The starting design was a nanobody (VHH) of 121 residues that had no reliably modelled position on its target, a helix-turn-helix protein from Bacteroidales. All structures and binding outcomes described here were predicted by computation, and none was measured.

Target sequence: MTRIKEILKEKGMTVNQLADMLDISRQALSKQIQGKMLVETAQRIADALSVPMWQLFASPSDIQKADGSLVCPKCGTPLELKIKE

Starting nanobody sequence: QVQLQESGGGLVQAGGSLRLSCAASGRISSNYGEGWYRQAPGKERELVATIFSDGSTNYADSVRGRFTIARDNAKNTVYLQMNSLNPEDTAVYYCNAYTYSPETGRSSDYWGQGTQVTVSS

Computed backbone of the complex, before any changes:
């Protein structure tokens, strides 16, 4: 689960205001916040909020590349799901 | 570049009022916001109030209805009117300005030096 709403509350900012800064609709931003977030979108949000990208997320599963692969939110290293046998 | 100068802090009895001022020495576009934060001894800095260029405001629940944030664009100054003060409002109050560059997609925070507010019982 992302920490973006918590960070917005700490900064006194609404989702609408963040969406305006990013020049995207509130609906599009809310969809990204609620679901898995593309790494490119996460970097834009991190830069706009002046925080490191890893602060946006509680776990690596909350972020992915455009092709659907998972990335580590701290370093951006691709992660793979593997089935334990 | 934005430089911030705070004033208006001091000692006040419970139930009293103070008005803090924050003068900014730079231009703040419609994409920017300003605010007040406070830090009491042994606690983390917390949001008190924010105001954005479109006039919208946000308040911490603990101050809602007692504090009012306002901006005077002609003086490039943000005010925090603090009414019905209680000892739990005692803290160092910091002014903050939040700048954003659409060209880089980056923001920057600017902070004042802080002004002490002490509310005696």
């Amino acid at each position: 689960m992302t920490r973006i709403k918590e960070i917005l509350k700490e900064k006194g900012m609404t989702v609408n205001q963040l969406a305006d800064m990013l020049d995207i609709s509130r609906q599009a931003l809310s969809k990204q916040i609620q679901g898995k977030m593309l790494v490119e979108t996460a970097q834009r949000i991190a830069d706009a909020l002046s925080v490191p990208m890893w602060q946006l997320f509680a776990s690596p599963s909350d972020i992915q590349k455009a092709d659907g692969s998972l990335v580590c939110p701290k370093c951006g290293t691709p992660l793979e799901l593997k089935i334990k046998e | 570049q934005v430089q911030l100068q705070e004033s208006g802090g001091g000692l006040v009895q419970a139930g009293g009022s103070l008005r803090l001022s924050c003068a900014a020495s730079g231009r703040i576009s419609s994409n920017y916001g300003e605010g007040w934060y406070r830090q009491a001894p042994g606690k983390e800095r917390e949001l008190v109030a924010t105001i954005f260029s479109d006039g919208s405001t946000n308040y911490a629940d603990s101050v809602r209805g007692r504090f009012t944030i306002a901006r005077d664009n002609a003086k490039n100054t943000v005010y925090l009117q603090m009414n019905s003060l209680n000892p739990e409002d005692t803290a160092v109050y910091y002014c903050n300005a939040y700048t954003y560059s659409p060209e880089t997609g980056r923001s920057s925070d600017y902070w004042g030096q802080g002004t002490q507010v002490t509310v005696s019982s």

Residues were numbered sequentially along each chain, without an antibody numbering scheme. Replacements were made only in the nanobody, and each variant was compared with the baseline, the best design up to that point.

The T50Q replacement in CDR2 was predicted to be harmful. The nanobody could not be placed with confidence with either threonine or the longer glutamine, so no contact explained the difference. Thr50 was kept.

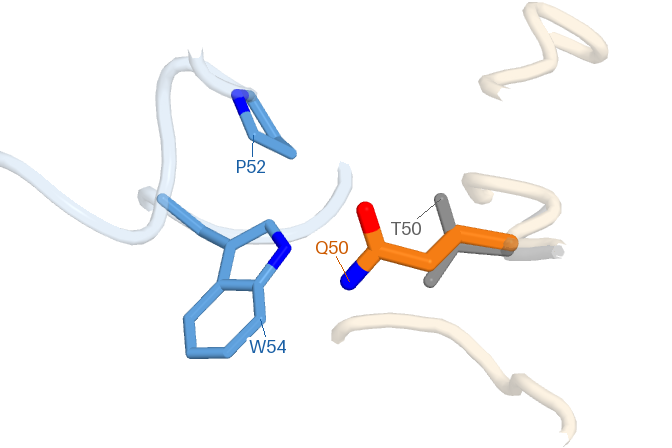
T50Q near target Pro52 and Trp54, with the old binder laid onto the new pose, the old side chain in gray, the new one in orange and target residues in blue. In every panel, a dashed line is a polar contact in that particular model; only those that persist from model to model count as bonds in the text.

S107G, in CDR3, was predicted to be helpful and became the baseline. The nanobody now settled at a defined site, where Gly107 formed a backbone-to-backbone hydrogen bond with target Asp47. Glycine has no side chain and adopts backbone angles that are difficult for other residues, which may have let the loop approach this target helix closely.

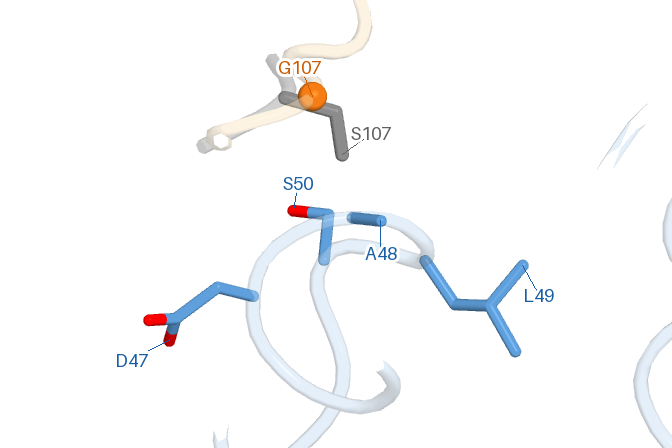
S107G beside target Asp47, Ala48, Leu49 and Ser50.

Combining two CDR3 replacements in Y100M/G107D was predicted to be very harmful, and the defined binding position was lost. In the baseline, Tyr100 lay against target Met21 and Ala48 and hydrogen-bonded to the Met21 backbone. Methionine lacks both the ring and the hydroxyl, while Asp107 would bring a negative charge toward target Asp47. Either could have been responsible, and neither was retained.

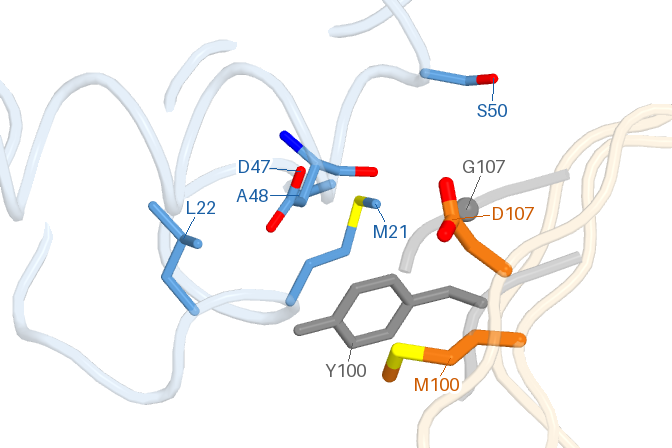
Y100M/G107D laid onto the earlier pose, with target Met21, Leu22, Asp47, Ala48 and Ser50.

A helpful effect was predicted for P102R, also in CDR3, and it was carried forward. Pro102 had made no consistent contact, whereas Arg102 hydrogen-bonded to the backbone of target Asp20. A long, positively charged hydrogen-bond donor plausibly suited this helix end, with its backbone carbonyls and nearby acidic residues. Framework Leu47 of the nanobody also came to rest against target Gly12.

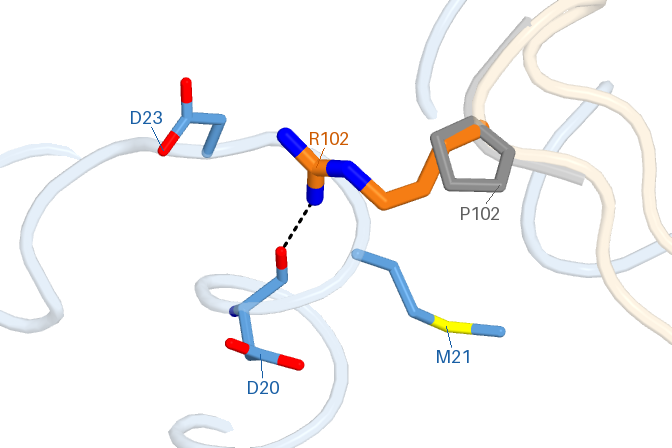
P102R with target Asp20, Met21 and Asp23.

Y98L in CDR3 was predicted to be harmful and was not adopted. Tyr98 had lain against target Met13, Met21, Leu49 and Ser50, with hydrogen bonds to the backbone of Ala48, Leu49 and Ser50. The smaller leucine, whose side chain cannot form such bonds, only grazed target Met13, Met21 and Ala48. A new contact between nanobody Tyr32 and target Met13 apparently did not compensate in this baseline.

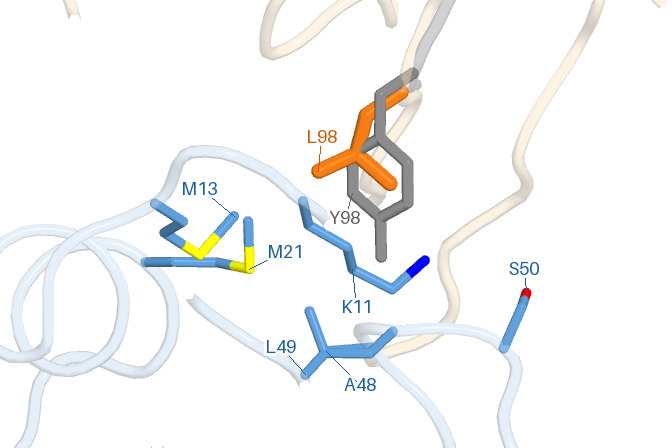
Y98L among target Lys11, Met13, Met21, Ala48, Leu49 and Ser50.

For Y32L/T50H, spanning CDR1 and CDR2, the prediction was strongly harmful, and the variant was dropped. Tyr32 had rested on target Met21 and Thr50 had hydrogen-bonded to the backbone of target Gly12, but the variant had no dependable placement. Leucine offered less surface to the methionine, and histidine may have been too bulky beside the target loop. Their effects could not be separated.

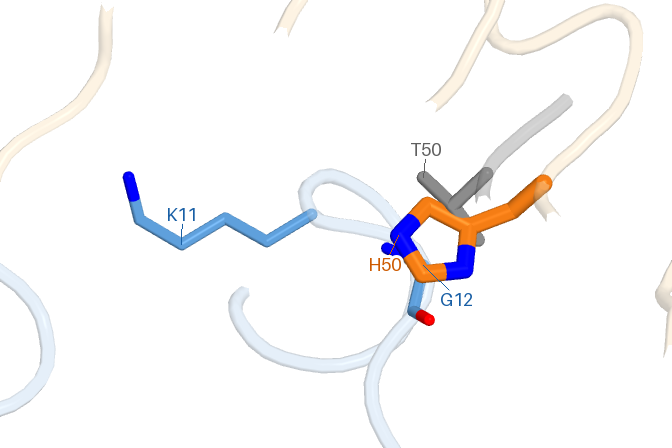
T50H beside target Lys11 and Gly12.

Y32A/R102Y was likewise predicted to be very harmful, leaving the baseline unchanged. Alanine removed the ring that had covered target Met21, and tyrosine replaced the arginine that had bonded to the backbone of target Asp20. The complex became uncertain, possibly because neighboring holds on the same target helix were disturbed together.

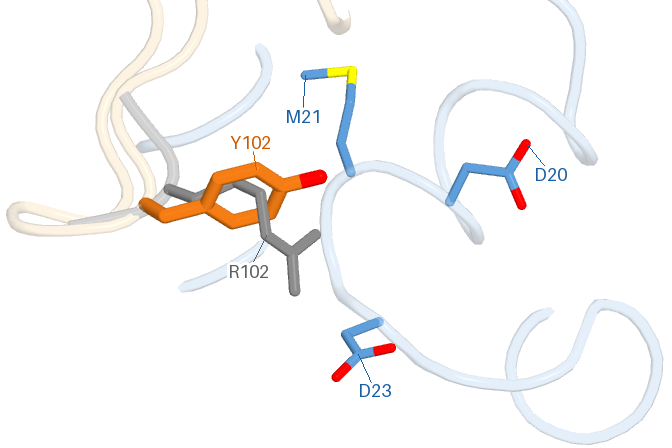
R102Y with target Asp20, Met21 and Asp23.

The single replacement Y100H was predicted to be harmful, so Tyr100 stayed. Histidine preserved the packing against target Met21 and Ala48 but lost the hydrogen bond to the Met21 backbone. An aromatic ring thus seemed sufficient to occupy the site, although the shorter, more polar histidine lacked the reach of tyrosine.

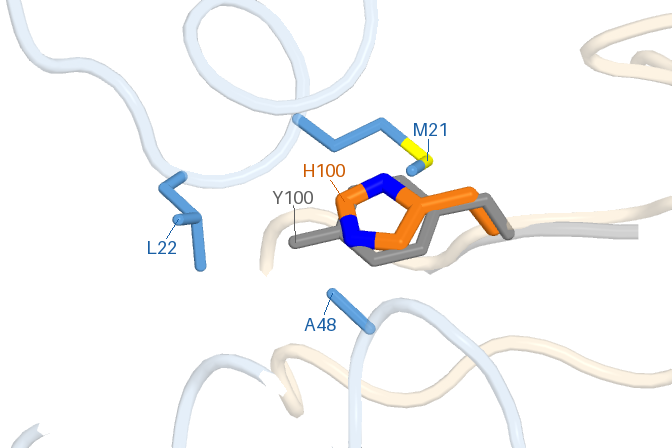
Y100H with target Met21, Leu22 and Ala48.

F52Y/Y100H was predicted to be severely harmful and was also rejected. Phe52 in CDR2 had lain against target Gly12, Met13 and Gln17, and neither its contacts nor those of position 100 could be established in the variant. Because Y100H alone had been less damaging, Tyr52 probably added to the loss, perhaps because its hydroxyl was poorly accommodated.

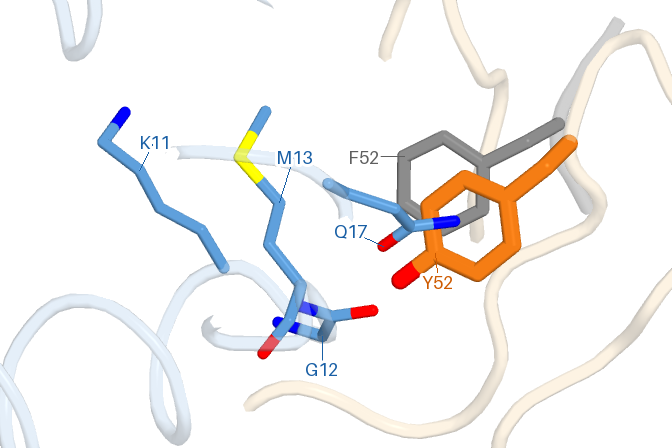
F52Y laid onto the earlier pose, with target Lys11, Gly12, Met13 and Gln17.

A large harmful effect was predicted for D109L in CDR3, which was discarded. Asp109 had formed a salt bridge with target Lys11, and with leucine there the nanobody no longer docked convincingly. Leucine could supply neither the charge nor a side-chain hydrogen bond in exchange.

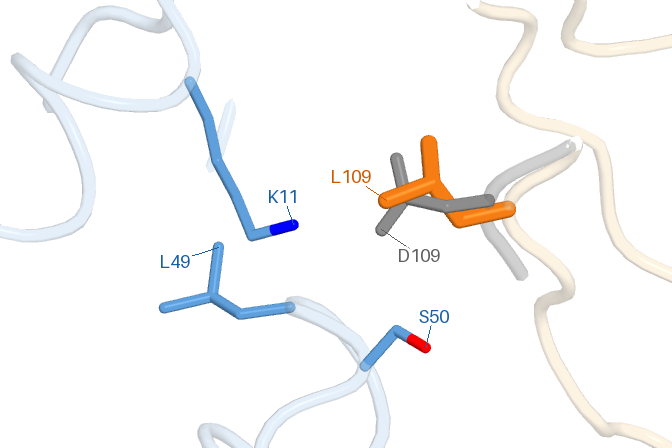
D109L laid onto the earlier pose, with target Lys11, Leu49 and Ser50.

The CDR1 pair G33L/E34M was predicted to be helpful and formed the new baseline. Neither original residue had touched the target consistently. Leu33 now nestled against target Lys11 and Met13, a reasonable match for a hydrophobic side chain, while Met34 remained out of steady contact. The contacts pointed to Leu33, but an indirect contribution from Met34 could not be excluded.

The surrounding interface adjusted as well. Tyr98 gained contact with target Lys11 but lost its bond to the Leu49 backbone, Tyr100 reached target Leu22, and Phe52 drew away from target Gly12 and Met13. Nanobody Asp54 moved close to the like-charged target Asp20.

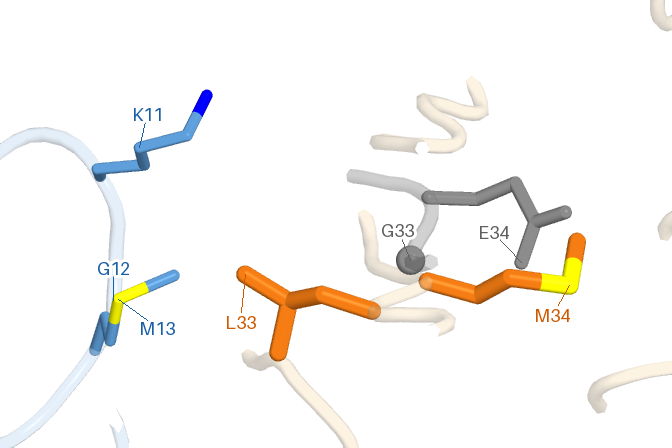
G33L/E34M with target Lys11, Gly12 and Met13.

On this baseline, D109W was predicted to be very harmful and was set aside. It removed the salt bridge to target Lys11, and no trustworthy arrangement of the complex remained. The large indole may also have lacked room, since nanobody Tyr98 already lay against the same lysine.

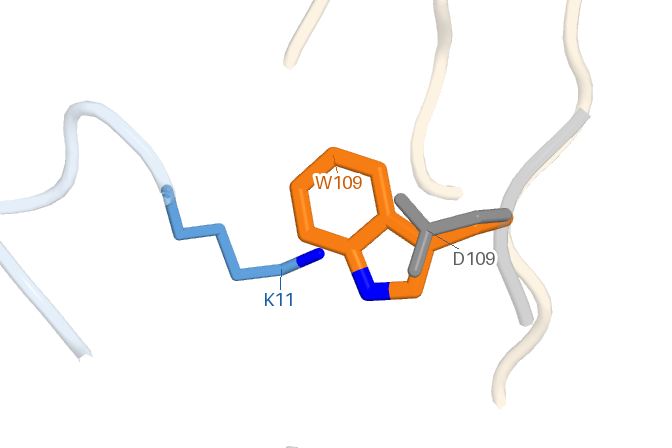
D109W laid onto the earlier pose, with target Lys11.

The prediction for L33R/R102D was strongly harmful, with no settled binding position, and both original residues were kept. Arg33 placed a positive charge where leucine had touched target Lys11 and Met13. Asp102 placed a short, negative side chain where arginine had bonded to the backbone of target Asp20 and Met21. Each could have introduced repulsion, although neither was tested alone.

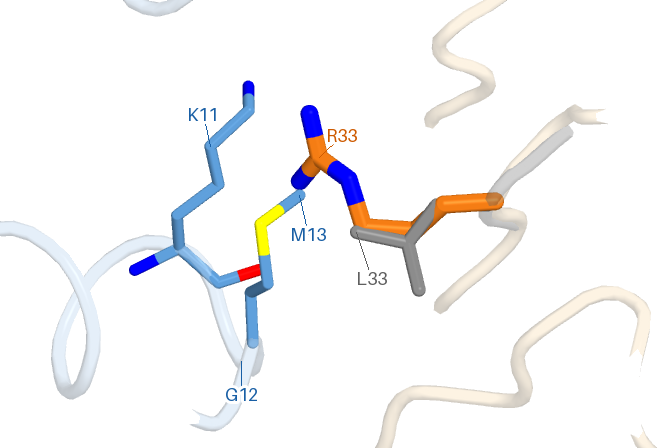
L33R laid onto the earlier pose, with target Lys11, Gly12 and Met13.

G105V in CDR3 was predicted to be highly harmful and was not taken forward. Gly105 had made a backbone-to-backbone hydrogen bond with target Ala48, whereas the valine variant could not be reliably positioned. The branched side chain probably restricted the loop or obstructed its approach to the target helix.

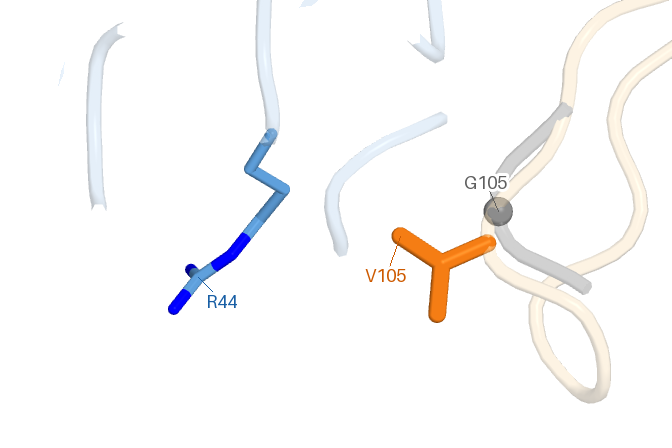
G105V near target Arg44.

L33F/N58G was predicted to be very harmful, and the baseline stood. Leu33 had fitted against target Lys11 and Met13, while Asn58 in CDR2 had only brushed target Gly12 and Met13. Phenylalanine may have been too large for the leucine site, or glycine may have loosened CDR2. The variant's uncertain placement did not distinguish these explanations.

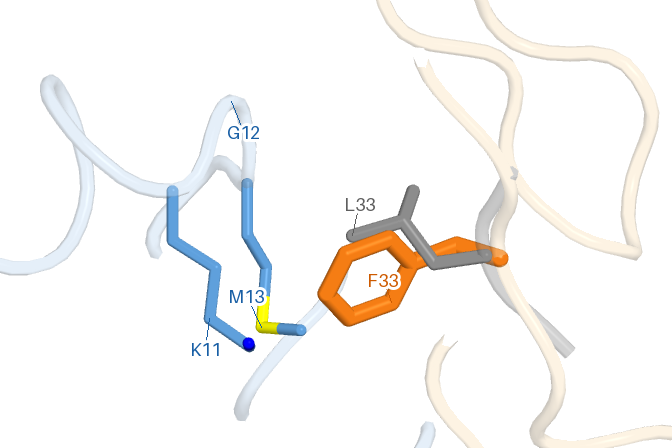
L33F laid onto the earlier pose, with target Lys11, Gly12 and Met13.

Together, the CDR3 replacements Y98L/D109W were predicted to be helpful, and they entered the baseline. Leu98 kept the contact with target Met21 but gave up those of tyrosine with Lys11, Met13 and the Ala48 backbone. Trp109 exchanged the salt bridge for packing against target Lys11 and a hydrogen bond to the backbone of target Leu49. Elsewhere, Arg102 gained a salt bridge with target Asp23, while hydrogen bonds from nanobody Tyr37, Gly105 and Gly107 to target Lys11, Ala48 and Ser50, respectively, were lost.

Each replacement had been unfavorable alone, Y98L on an earlier baseline and D109W on the same one. The likely explanation was that shrinking residue 98 made room for the tryptophan, which then took over part of the surface that tyrosine had covered.

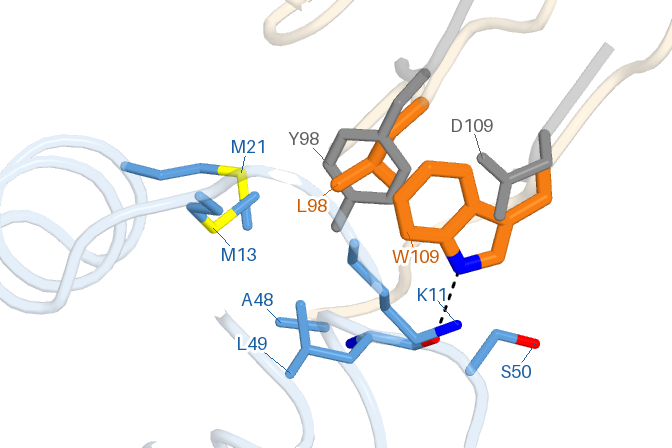
Y98L/D109W with target Lys11, Met13, Met21, Ala48, Leu49 and Ser50.

In CDR1, Y32K/L33I was predicted to be severely harmful and was rejected. Tyr32 and Leu33 had covered target Met21 and Met13, respectively, and the variant no longer found a clear site. Lysine brought a charge to a nonpolar contact, and isoleucine moved the branch point closer to the backbone. Either change might have spoiled the fit.

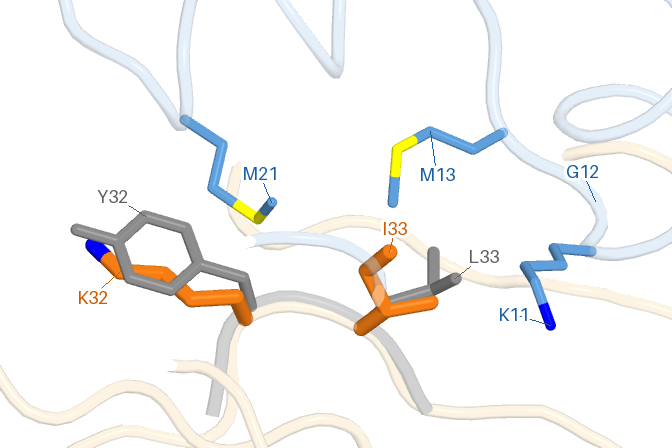
Y32K/L33I laid onto the earlier pose, with target Lys11, Gly12, Met13 and Met21.

The reversion W109D was predicted to be harmful, so tryptophan was retained. Aspartate restored the salt bridge with target Lys11, but the indole packing and the bond to the target Leu49 backbone disappeared, as did the salt bridge between Arg102 and target Asp23. This supported a coupling between the two positions, with Asp109 preferred alongside Tyr98 and Trp109 alongside Leu98.

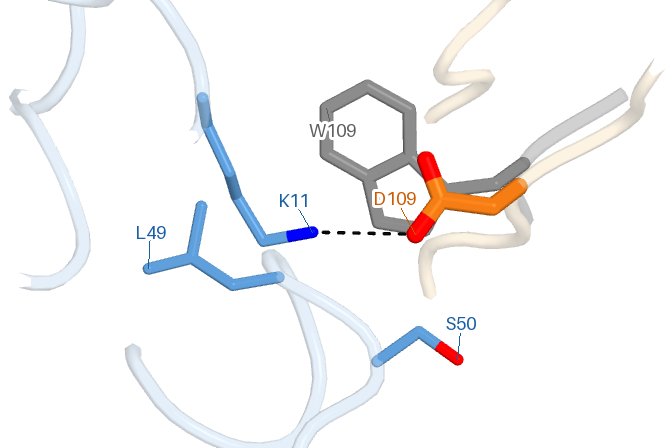
W109D with target Lys11, Leu49 and Ser50.

N58D in CDR2 was predicted to be very harmful and was not kept. Asn58 had made only glancing contact with target Gly12 and Met13, yet the nanobody shifted, leaving Asp58 just touching target Asn16. Tyr32 lost target Met21, Leu33 moved from target Met13 to Asp20, and Phe52 met target Asn16. The hydrogen bond from framework Tyr37 moved from the backbone of target Glu10 to that of Gly12. The slight original contacts did not explain why an added negative charge had so large an effect.

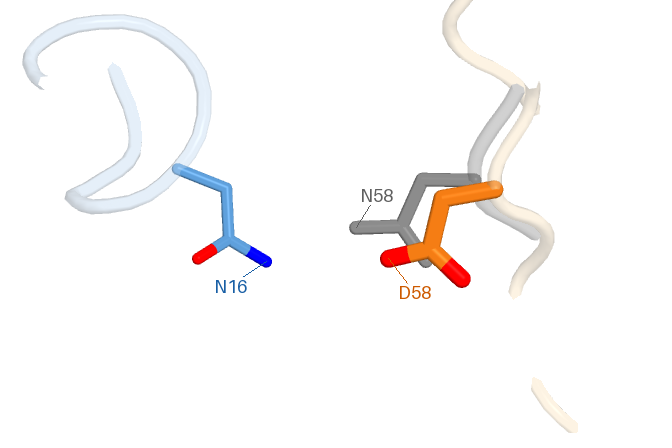
N58D near target Asn16, with the old binder laid onto the new pose.

The best design overall carried G33L/E34M/Y98L/P102R/S107G/D109W. It was predicted to be far better than the starting nanobody, and its interface was modelled with confidence.

Final nanobody sequence: QVQLQESGGGLVQAGGSLRLSCAASGRISSNYLMGWYRQAPGKERELVATIFSDGSTNYADSVRGRFTIARDNAKNTVYLQMNSLNPEDTAVYYCNALTYSRETGRGSWYWGQGTQVTVSS

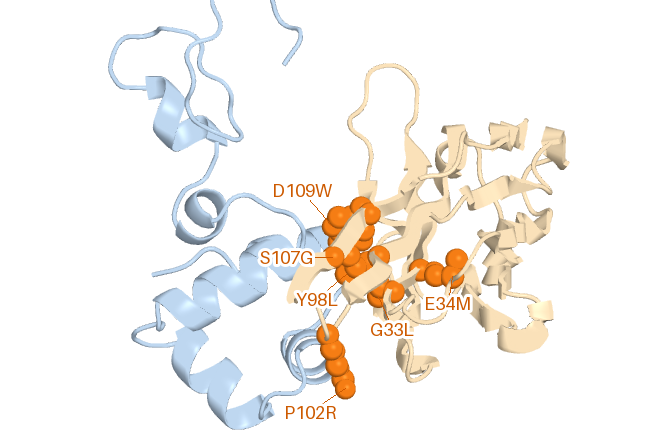
The final complex, with the target in pale blue, the binder in pale orange and side chains that differ from the start as orange spheres.

Overall, the predictions favored a binder that covered the nonpolar target surface formed by Met13, Met21, Leu22 and Ala48. Nanobody Tyr32, Leu98 and Tyr100 converged on Met21, with Tyr100 extending to Leu22 and Ala48, while Leu33 covered Met13. Tyrosine was preferred to histidine at position 100. Positions 98 and 109 were best chosen together, with a compact leucine accompanying a tryptophan that lay along target Lys11 and bonded to the Leu49 backbone.

Around this core, the predictions favored a long, positive side chain at position 102, where arginine engaged the backbone of target Asp20 and Met21 and the charge of Asp23. They also favored glycines at positions 105 and 107, the latter pairing with the backbone of target Asp47. On the other side, nanobody Tyr37 bonded to the backbone of target Glu10, Leu47 and Thr50 met target Gly12, and Phe52 and Ser56 engaged target Gln17. Nanobody Asp54 remained near target Asp20, a possible repulsion that was never tested.

The predictions disfavored valine at position 105, aspartate at position 58, and leucine or tryptophan at position 109 while Tyr98 was present. Every variant that replaced Tyr32, Leu33, Phe52 or Arg102 also fared badly, although each carried a second replacement, so the preferences for those residues were less firmly established.